Side-chain changes in a minibinder against NusG

The binder covered a surface of the transcription termination/antitermination protein NusG, from an Acholeplasmataceae bacterium, that runs from a helix rich in aromatic residues to a neighboring group of loops. The starting design was an 86-residue helical minibinder. All structures and outcomes described here came from computation, and no affinity was measured.

Target sequence: MFAEEKKEVLDFSAEGIKAEKLGDKSWYVVNTYSTHEKRVAENLKKRVESMNLQNLVFRIIVAEQEVPVMKDGQPTGKMRMKNLYPGYVFVEMIMTDYAWFVVRNTPGVTGFVGSSGKGTKPFPIPREQVEPVLKMD

Starting binder sequence: QLTEEEIEEYKTYFEGFSKMSEEEQEKFLKEMLEMIKYYSKYIKKEKAKGSKKVTEKDVENLKQKKKEYKVLKKFYKLLKKLREQQ

Here is the predicted structure of the unmutated complex.
């Protein structure tokens, strides 16, 4: 497995004291419009900061891997980033009505994975399904 | 002009939106509209190029976002009226 760092857009997990007042944090996935994963993660980070949501949204991950740029089947010596999970951004958060609304309406987010899409909150993703992304640290 | 069906379907939206200040609500609606315009142009441009980057799900999601915007704007107008009464 490739060890990539460009995956942590936001990490407030060390502030767990605030989380205990609002519920349990879990992992969720949001879908994005095609090719907009990094832009969405940055938009979400900005929203968390500007709206002071650090007690609700803790980690935002886009899973990318550095790969060599190839030309005529040979490495050029340059590198680029490849998205391993196109259309997905991983979010560790407490699922409240407010957090759901803010995250879901962040520019470029199309919805949560595992939601009916009619204003229902998604179920969290089991940690073992997120572990491959987390281990890419 | 919110229908009973819209009220029930969008209840979670209304609850989340209501926790924002009026200033934040206005900004959110403006940003929603701007992003709808942006993604409408993005989808149109990519399809004109013959690109396969845009999926049918992207198109459906944009249509759904437009519906959400319209409903939320109706709700905002109602909230504004209630605030002006007192």
């Amino acid at each position: 497995m490739f060890a990539e760092e460009k995956k942590e857009v936001l990490d407030f997990s060390a502030e767990g004291i605030k989380a205990e007042k609002l519920g349990d944090k879990s992992w969720y996935v949001v879908n994005t419009y095609s090719t907009h994963e990094k832009r969405v993660a940055e938009n979400l980070k900005k929203r968390v900061e500007s709206m002071n949501l650090q007690n609700l949204v803790f980690r935002i991950i886009v899973a990318e891997q550095e790969v060599p740029v190839m030309k005529d089947g040979q490495p050029t010596g340059k590198m680029r980033m490849k998205n391993l999970y196109p259309g997905y951004v991983f979010v560790e958060m407490i699922m409240t009505d407010y957090a759901w609304f803010v995250v879901r309406n962040t520019p470029g987010v199309t919805g949560f994975v595992g939601s009916s899409g009619k204003g229902t909150k998604p179920f969290p993703i089991p940690r073992e399904q997120v572990e491959p992304v987390l281990k890419m640290d | 002009q919110l229908t009973e069906e819209e009220i029930e379907e969008y209840k979670t939206y209304f609850e989340g939106f209501s926790k924002m200040s009026e200033e934040e609500q206005e900004k959110f609606l403006k940003e929603m509209l701007e992003m709808i315009k942006y993604y409408s142009k993005y989808i149109k441009k990519e399809k004109a190029k013959g690109s396969k980057k845009v999926t049918e799900k992207d198109v459906e999601n944009l249509k759904q976002k437009k519906k959400e915007y319209k409903v939320l704007k109706k709700f905002y107008k109602l909230l504004k009226k209630l605030r002006e009464q007192q």

Each round was compared with the baseline, meaning the best design up to that point. Residues belong to the binder unless assigned to the target.

Round 1 tested Phe28Lys/Leu62Met. Phe28 lay against target Arg47, Phe101 and Asn105, while Leu62 only grazed target Tyr33. The result was a large predicted loss, with no reliable binding pose. A lysine beside the target's arginine and phenyl ring may have been a poor substitute for an aromatic group, although Met62 could also have contributed.

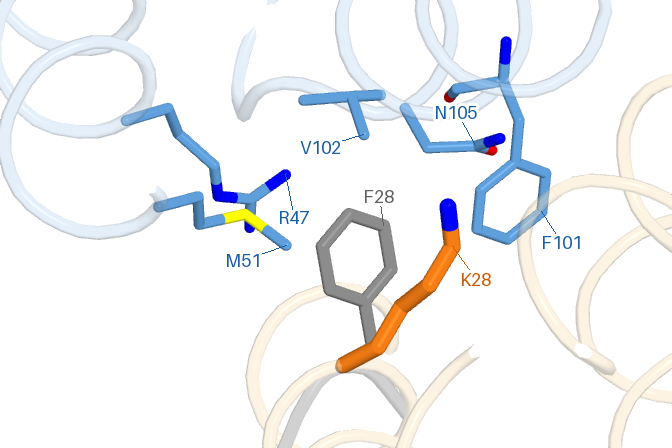
Phe28Lys overlaid on the baseline pose near target Arg47, Phe101 and Asn105, with the old side chain gray, the new one orange and target residues blue. Here and below, any dashes link polar atoms that lie close in one sampled model; some don't hold up in repeat predictions, and the text doesn't count them.

Round 2 combined Val54Thr/Leu62Phe. Val54, in a loop, had no consistent target contact, and Leu62 sat at the edge of target Tyr33. Predicted affinity was much lower, and the complex could not be modelled with confidence. Such sparse original contacts did not explain the loss.

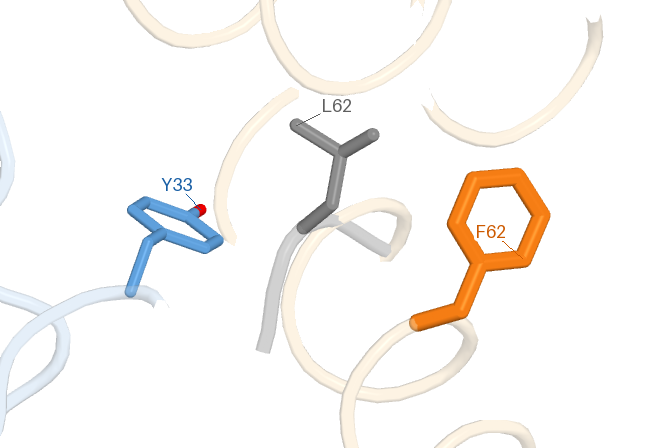
Leu62Phe overlaid on the baseline pose beside target Tyr33.

In round 3, Met32Phe/Asp58Pro replaced a methionine that brushed target Asn105 and an aspartate that rested on target Tyr33 and hydrogen-bonded to target Ser34. The pair was predicted to be strongly deleterious. No dependable pose emerged. Proline cannot reproduce that hydrogen bond and may have distorted the third helix.

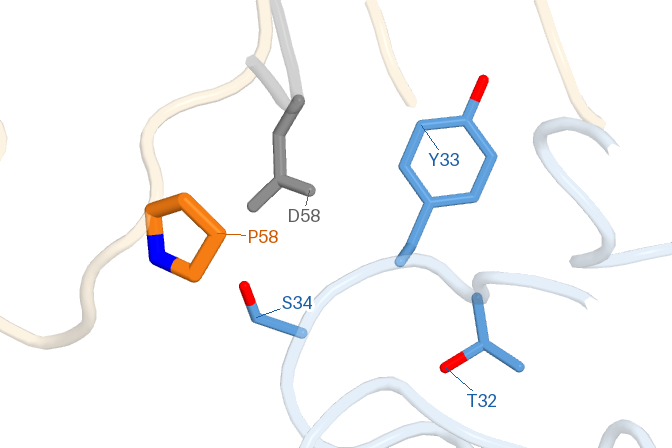
Asp58Pro overlaid on the baseline pose near target Thr32, Tyr33 and Ser34.

Round 4 introduced Glu68Asp/Leu72His in the third helix, where Glu68 formed a salt bridge with target Arg104 and Leu72 contacted target Phe101. A large predicted loss followed, and the binder's placement became uncertain. Aspartate may have been too short for the bridge, or histidine too polar for the nonpolar contact.

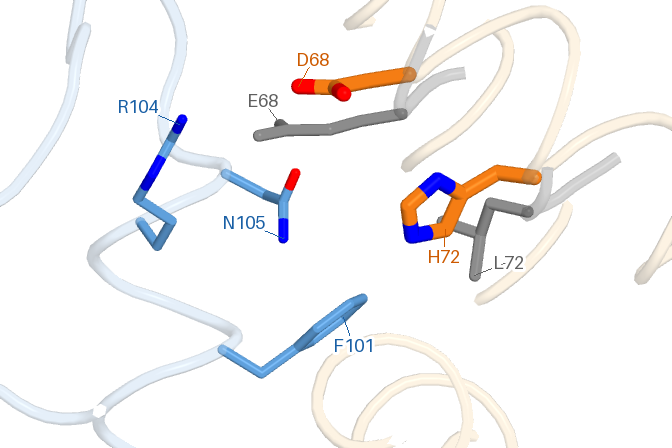
Glu68Asp/Leu72His with target Phe101, Arg104 and Asn105.

Round 5 examined Tyr13Glu/Lys53Ser. Tyr13 lay against target Trp100, Phe101 and Arg104 and hydrogen-bonded to the arginine, while Lys53 made a backbone hydrogen bond with target Ser34. The combination was predicted to be neutral and was not retained. Glu13 still touched both rings and formed a salt bridge with target Arg104, which perhaps offset its smaller surface. Ser53 preserved the backbone bond, and Glu9 gained contact with target Lys118.

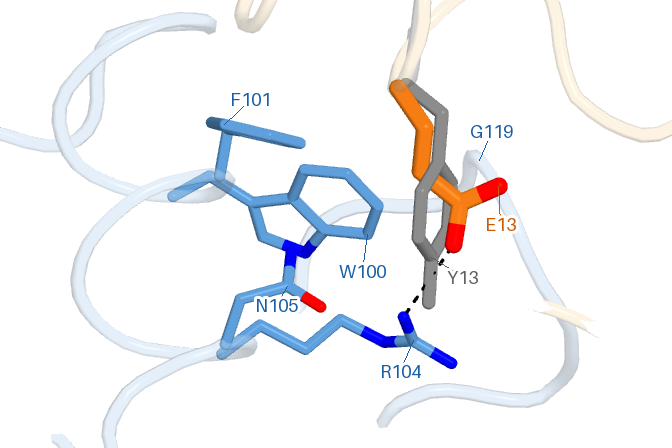
Tyr13Glu with target Trp100, Phe101 and Arg104.

The changes in round 6 were Tyr39Arg/Thr55Lys. Tyr39 nestled against target Tyr33, His36 and Gly108, whereas Thr55 scarcely reached target Ser34. Predicted affinity fell sharply, leaving no trustworthy pose. A flexible, charged side chain probably could not replace the tyrosine ring in this arrangement, though Lys55 was not tested separately.

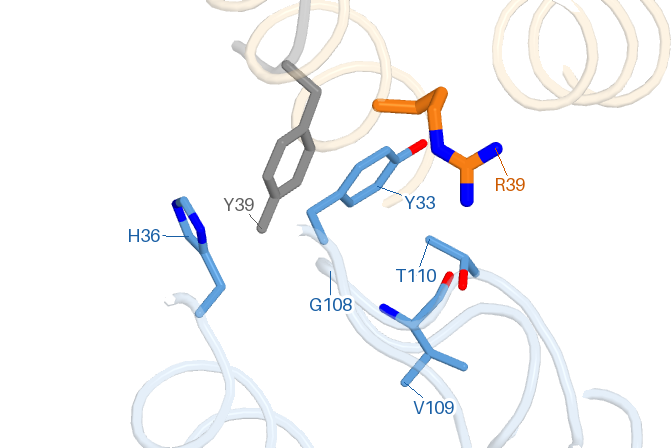
Tyr39Arg overlaid on the baseline pose near target Tyr33, His36 and Gly108.

Round 7 paired Glu31Arg/Asp58Glu. Glu31 formed a salt bridge with target Arg47, and Asp58 engaged target Tyr33 and Ser34. This variant was predicted to be highly deleterious, and its pose was unresolved. Charge reversal would set two arginines against each other, and the longer acid at position 58 may have overshot its hydrogen-bond partner.

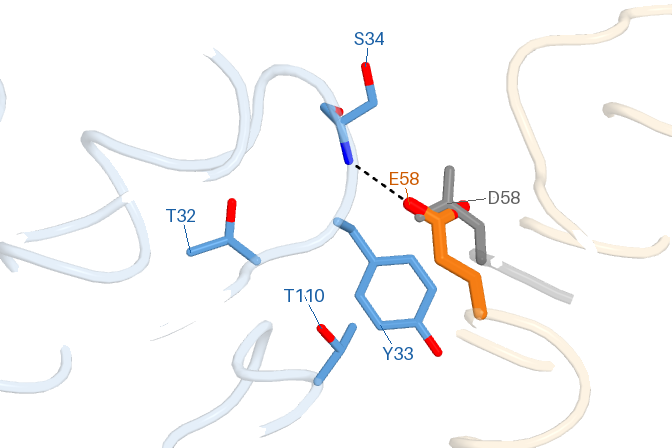
Asp58Glu with target Tyr33, Ser34 and Thr110.

Round 8 made Tyr13Trp/Lys19Gln in the first helix. Tyr13 contacted target Trp100, Phe101 and Arg104, and Lys19 leaned on target Tyr98. The pair gave a predicted gain and became the baseline. Trp13 and Gln19 kept the same packing partners, although the hydrogen bond from position 13 to target Arg104 disappeared, as did one from Lys65 to that residue's backbone. The broader indole ring may have covered the aromatic patch more fully, but the gain could not be assigned to either change alone.

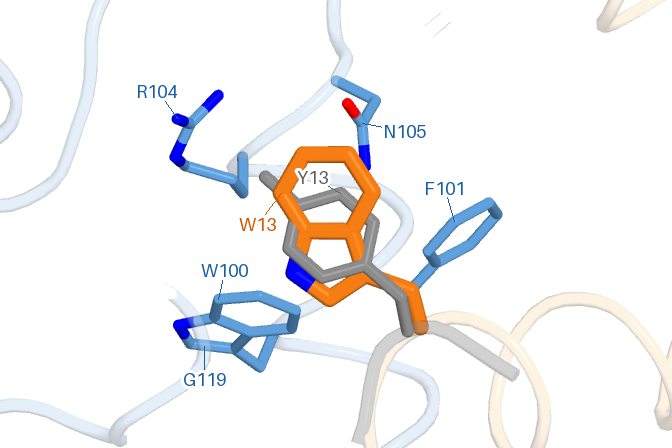
Tyr13Trp with target Trp100, Phe101, Arg104 and Gly119.

In round 9, Tyr38Phe/Tyr42Asp altered two tyrosines of the second helix. Tyr38 hydrogen-bonded to target His36 and Arg39, and Tyr42 rested on the same histidine. Predicted affinity was far lower, with no well-defined pose. Removing both a hydrogen-bonding hydroxyl and a ring plausibly loosened the hold on this target loop.

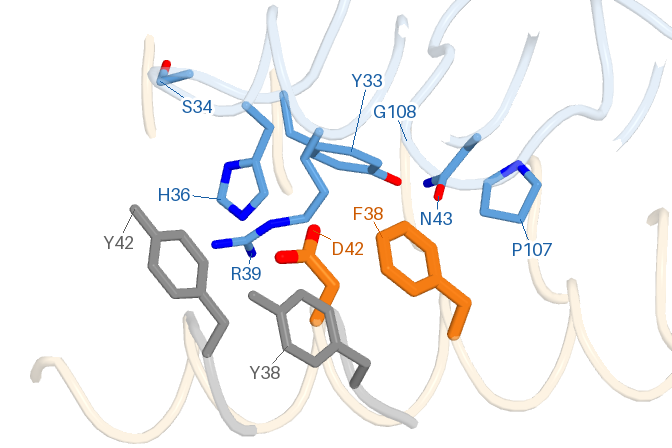
Tyr38Phe/Tyr42Asp overlaid on the baseline pose near target His36 and Arg39.

Round 10 tested Trp13Phe/Asn61Asp. Trp13 covered target Trp100, Phe101 and Arg104, and Asn61 touched target Tyr33 and Thr110. The outcome was a large predicted loss, and no pose could be trusted. Because even glutamate had been tolerated at position 13, ring size alone seemed an insufficient explanation. A new negative charge close to Asp58 may have mattered.

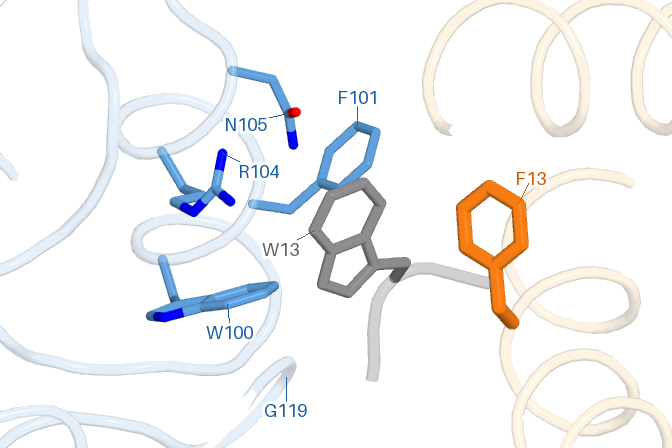
Trp13Phe overlaid on the baseline pose near target Trp100, Phe101 and Arg104.

Round 11 applied Tyr39Asp/Asp58Glu. Tyr39 contacted target Tyr33, His36 and Gly108, while Asp58 touched target Tyr33 and hydrogen-bonded to both the side chain and backbone of target Ser34. The changes were predicted to be strongly deleterious. Both new residues retained only the contact with target Tyr33. Hydrogen bonds from Tyr38 to target His36 and from Lys65 to target Asn105 also vanished. The loop site therefore appeared to need a close geometric fit, which conserving the charge at position 58 did not ensure.

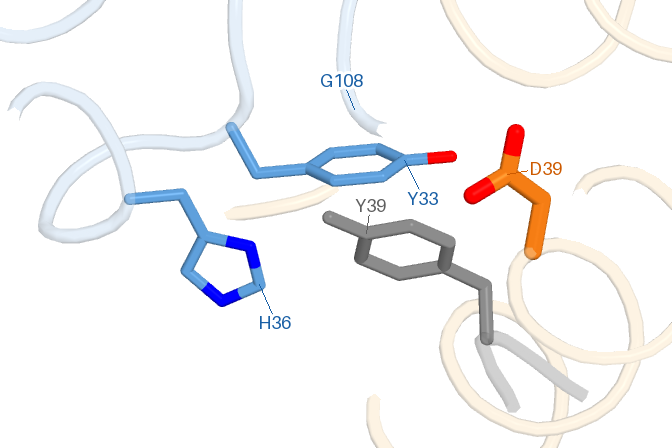
Tyr39Asp with target Tyr33, His36 and Gly108.

Round 12 introduced Lys57Ser/Lys65Tyr. Lys57 made marginal contact with target Asn31, and Lys65 hydrogen-bonded to target Asn105 while lying near the positive charge of target Arg104. Predicted affinity dropped steeply, and the binding mode was uncertain. Any relief of repulsion may have been outweighed by fitting a rigid ring where a slender chain had been.

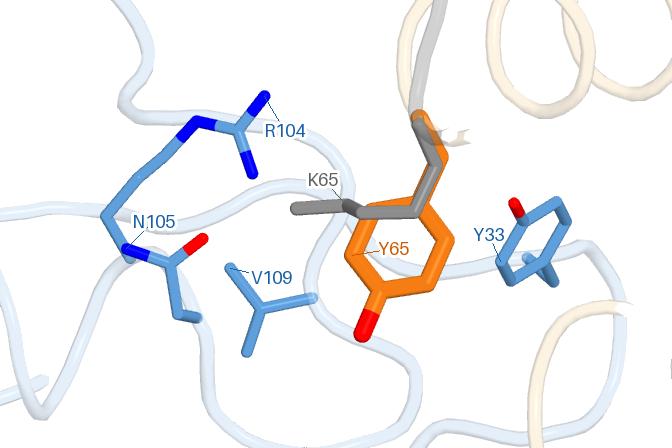
Lys65Tyr with target Tyr33, Arg104, Asn105 and Val109.

Round 13 combined Glu15Asn/Tyr42Asp. Glu15 sat near the like-charged target Asp97, and Tyr42 lay on target His36. A large predicted loss resulted, again without a reliable pose. Tyr42Asp was shared with round 9, which suggested, without proving, that the ring on the histidine was important.

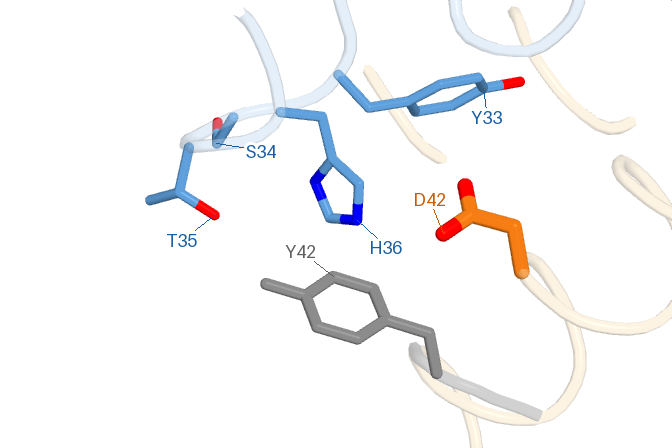
Tyr42Asp overlaid on the baseline pose near target Thr35 and His36.

In round 14, Asp58Leu/Asn61Gln replaced the aspartate bonded to target Ser34 and the asparagine touching target Tyr33 and Thr110. The pair was predicted to be severely deleterious, and the binder could not be placed confidently. Leucine cannot accept hydrogen bonds, so the likely loss of the serine anchor agreed with the other changes at position 58.

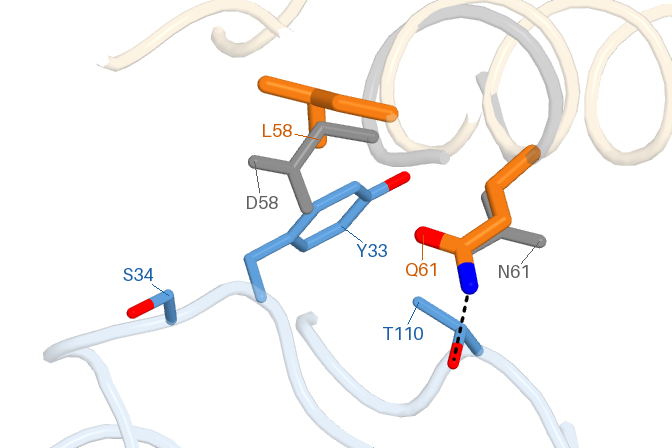
Asp58Leu/Asn61Gln with target Tyr33, Ser34 and Thr110.

Round 15 examined Tyr39Lys/Asn61Lys. Both original residues touched target Tyr33, with Tyr39 also reaching target His36 and Gly108, and Asn61 reaching target Thr110. Predicted affinity was about the same, and the baseline stood. The binder, however, adopted a different pose, in which Lys39 formed a salt bridge with target Asp97 near target Lys121, and Lys61 had no persistent contact. The result thus seemed to reflect an alternative binding mode rather than tolerance of lysine at the original site.

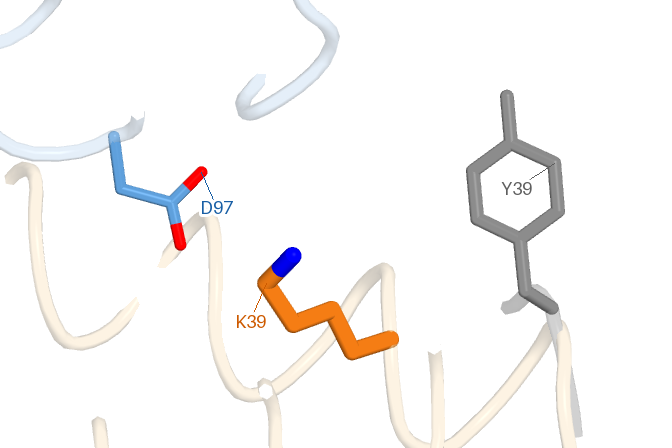
Tyr39Lys beside target Asp97, with the old binder overlaid on the new pose.

Round 16 tested Glu15Lys/Met20Phe. Glu15 faced the negative charge of target Asp97, and Met20, in the loop after the first helix, contacted target Met51, Tyr98 and Phe101. The pair was predicted to be beneficial and was retained. Lys15 lay against target Asp97 without a salt bridge, and Phe20 added target Val102 to the methionine's partners. Thr12 shifted its packing from target Asp97 to Gly119, and Lys65 exchanged its hydrogen bond to target Asn105 for one to the backbone of target Arg104. Relief of repulsion and fuller nonpolar packing could each have contributed.

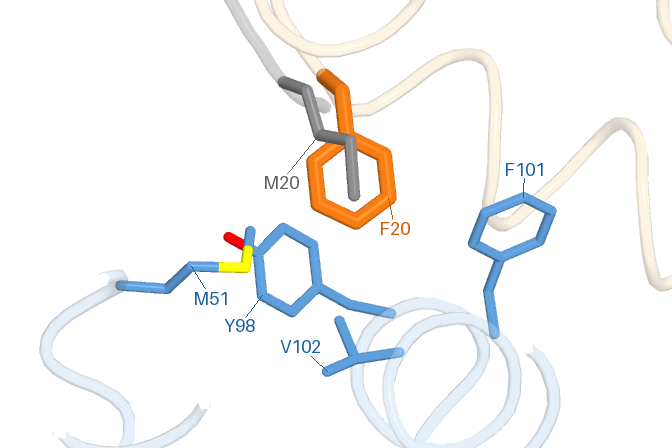
Met20Phe with target Met51, Tyr98, Phe101 and Val102.

The best design carried Tyr13Trp/Glu15Lys/Lys19Gln/Met20Phe, from rounds 8 and 16. Its predicted affinity was much higher than that of the starting design, and its interface was modelled with confidence.

Final binder sequence: QLTEEEIEEYKTWFKGFSQFSEEEQEKFLKEMLEMIKYYSKYIKKEKAKGSKKVTEKDVENLKQKKKEYKVLKKFYKLLKKLREQQ

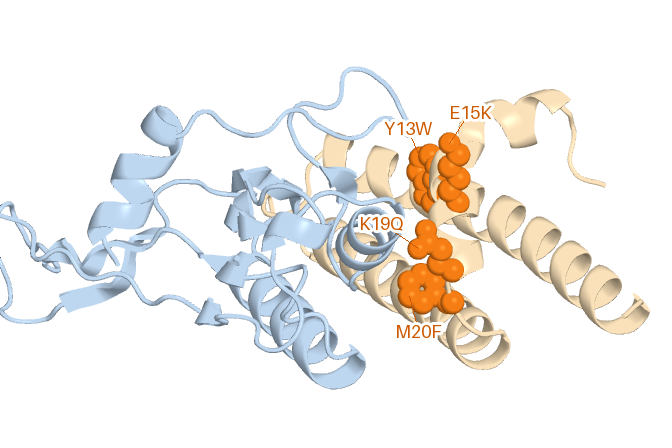
The final complex, with the target pale blue, the binder pale orange and side chains that differ from the start shown as orange spheres.

Overall, the predictions favored broad nonpolar coverage of the target helix bearing Tyr98, Trp100 and Phe101, supplied by binder Trp13, Phe17, Phe20, Phe28 and Leu72. Around this patch they favored complementary charges, with glutamates at positions 31 and 68 facing target Arg47 and Arg104, and lysine rather than an acid at position 15 beside target Asp97. At the target loop from Tyr33 to His36, they favored tyrosines at positions 38, 39 and 42, a short hydrogen-bonding aspartate at 58 and a neutral asparagine at 61. Because changes came in pairs, these individual preferences remained inferences. The predictions argued against charged replacements for the rings at 28, 39 and 42, reversing or shortening the salt-bridging glutamates, placing a ring at 65, and lengthening Asp58 or making it nonpolar.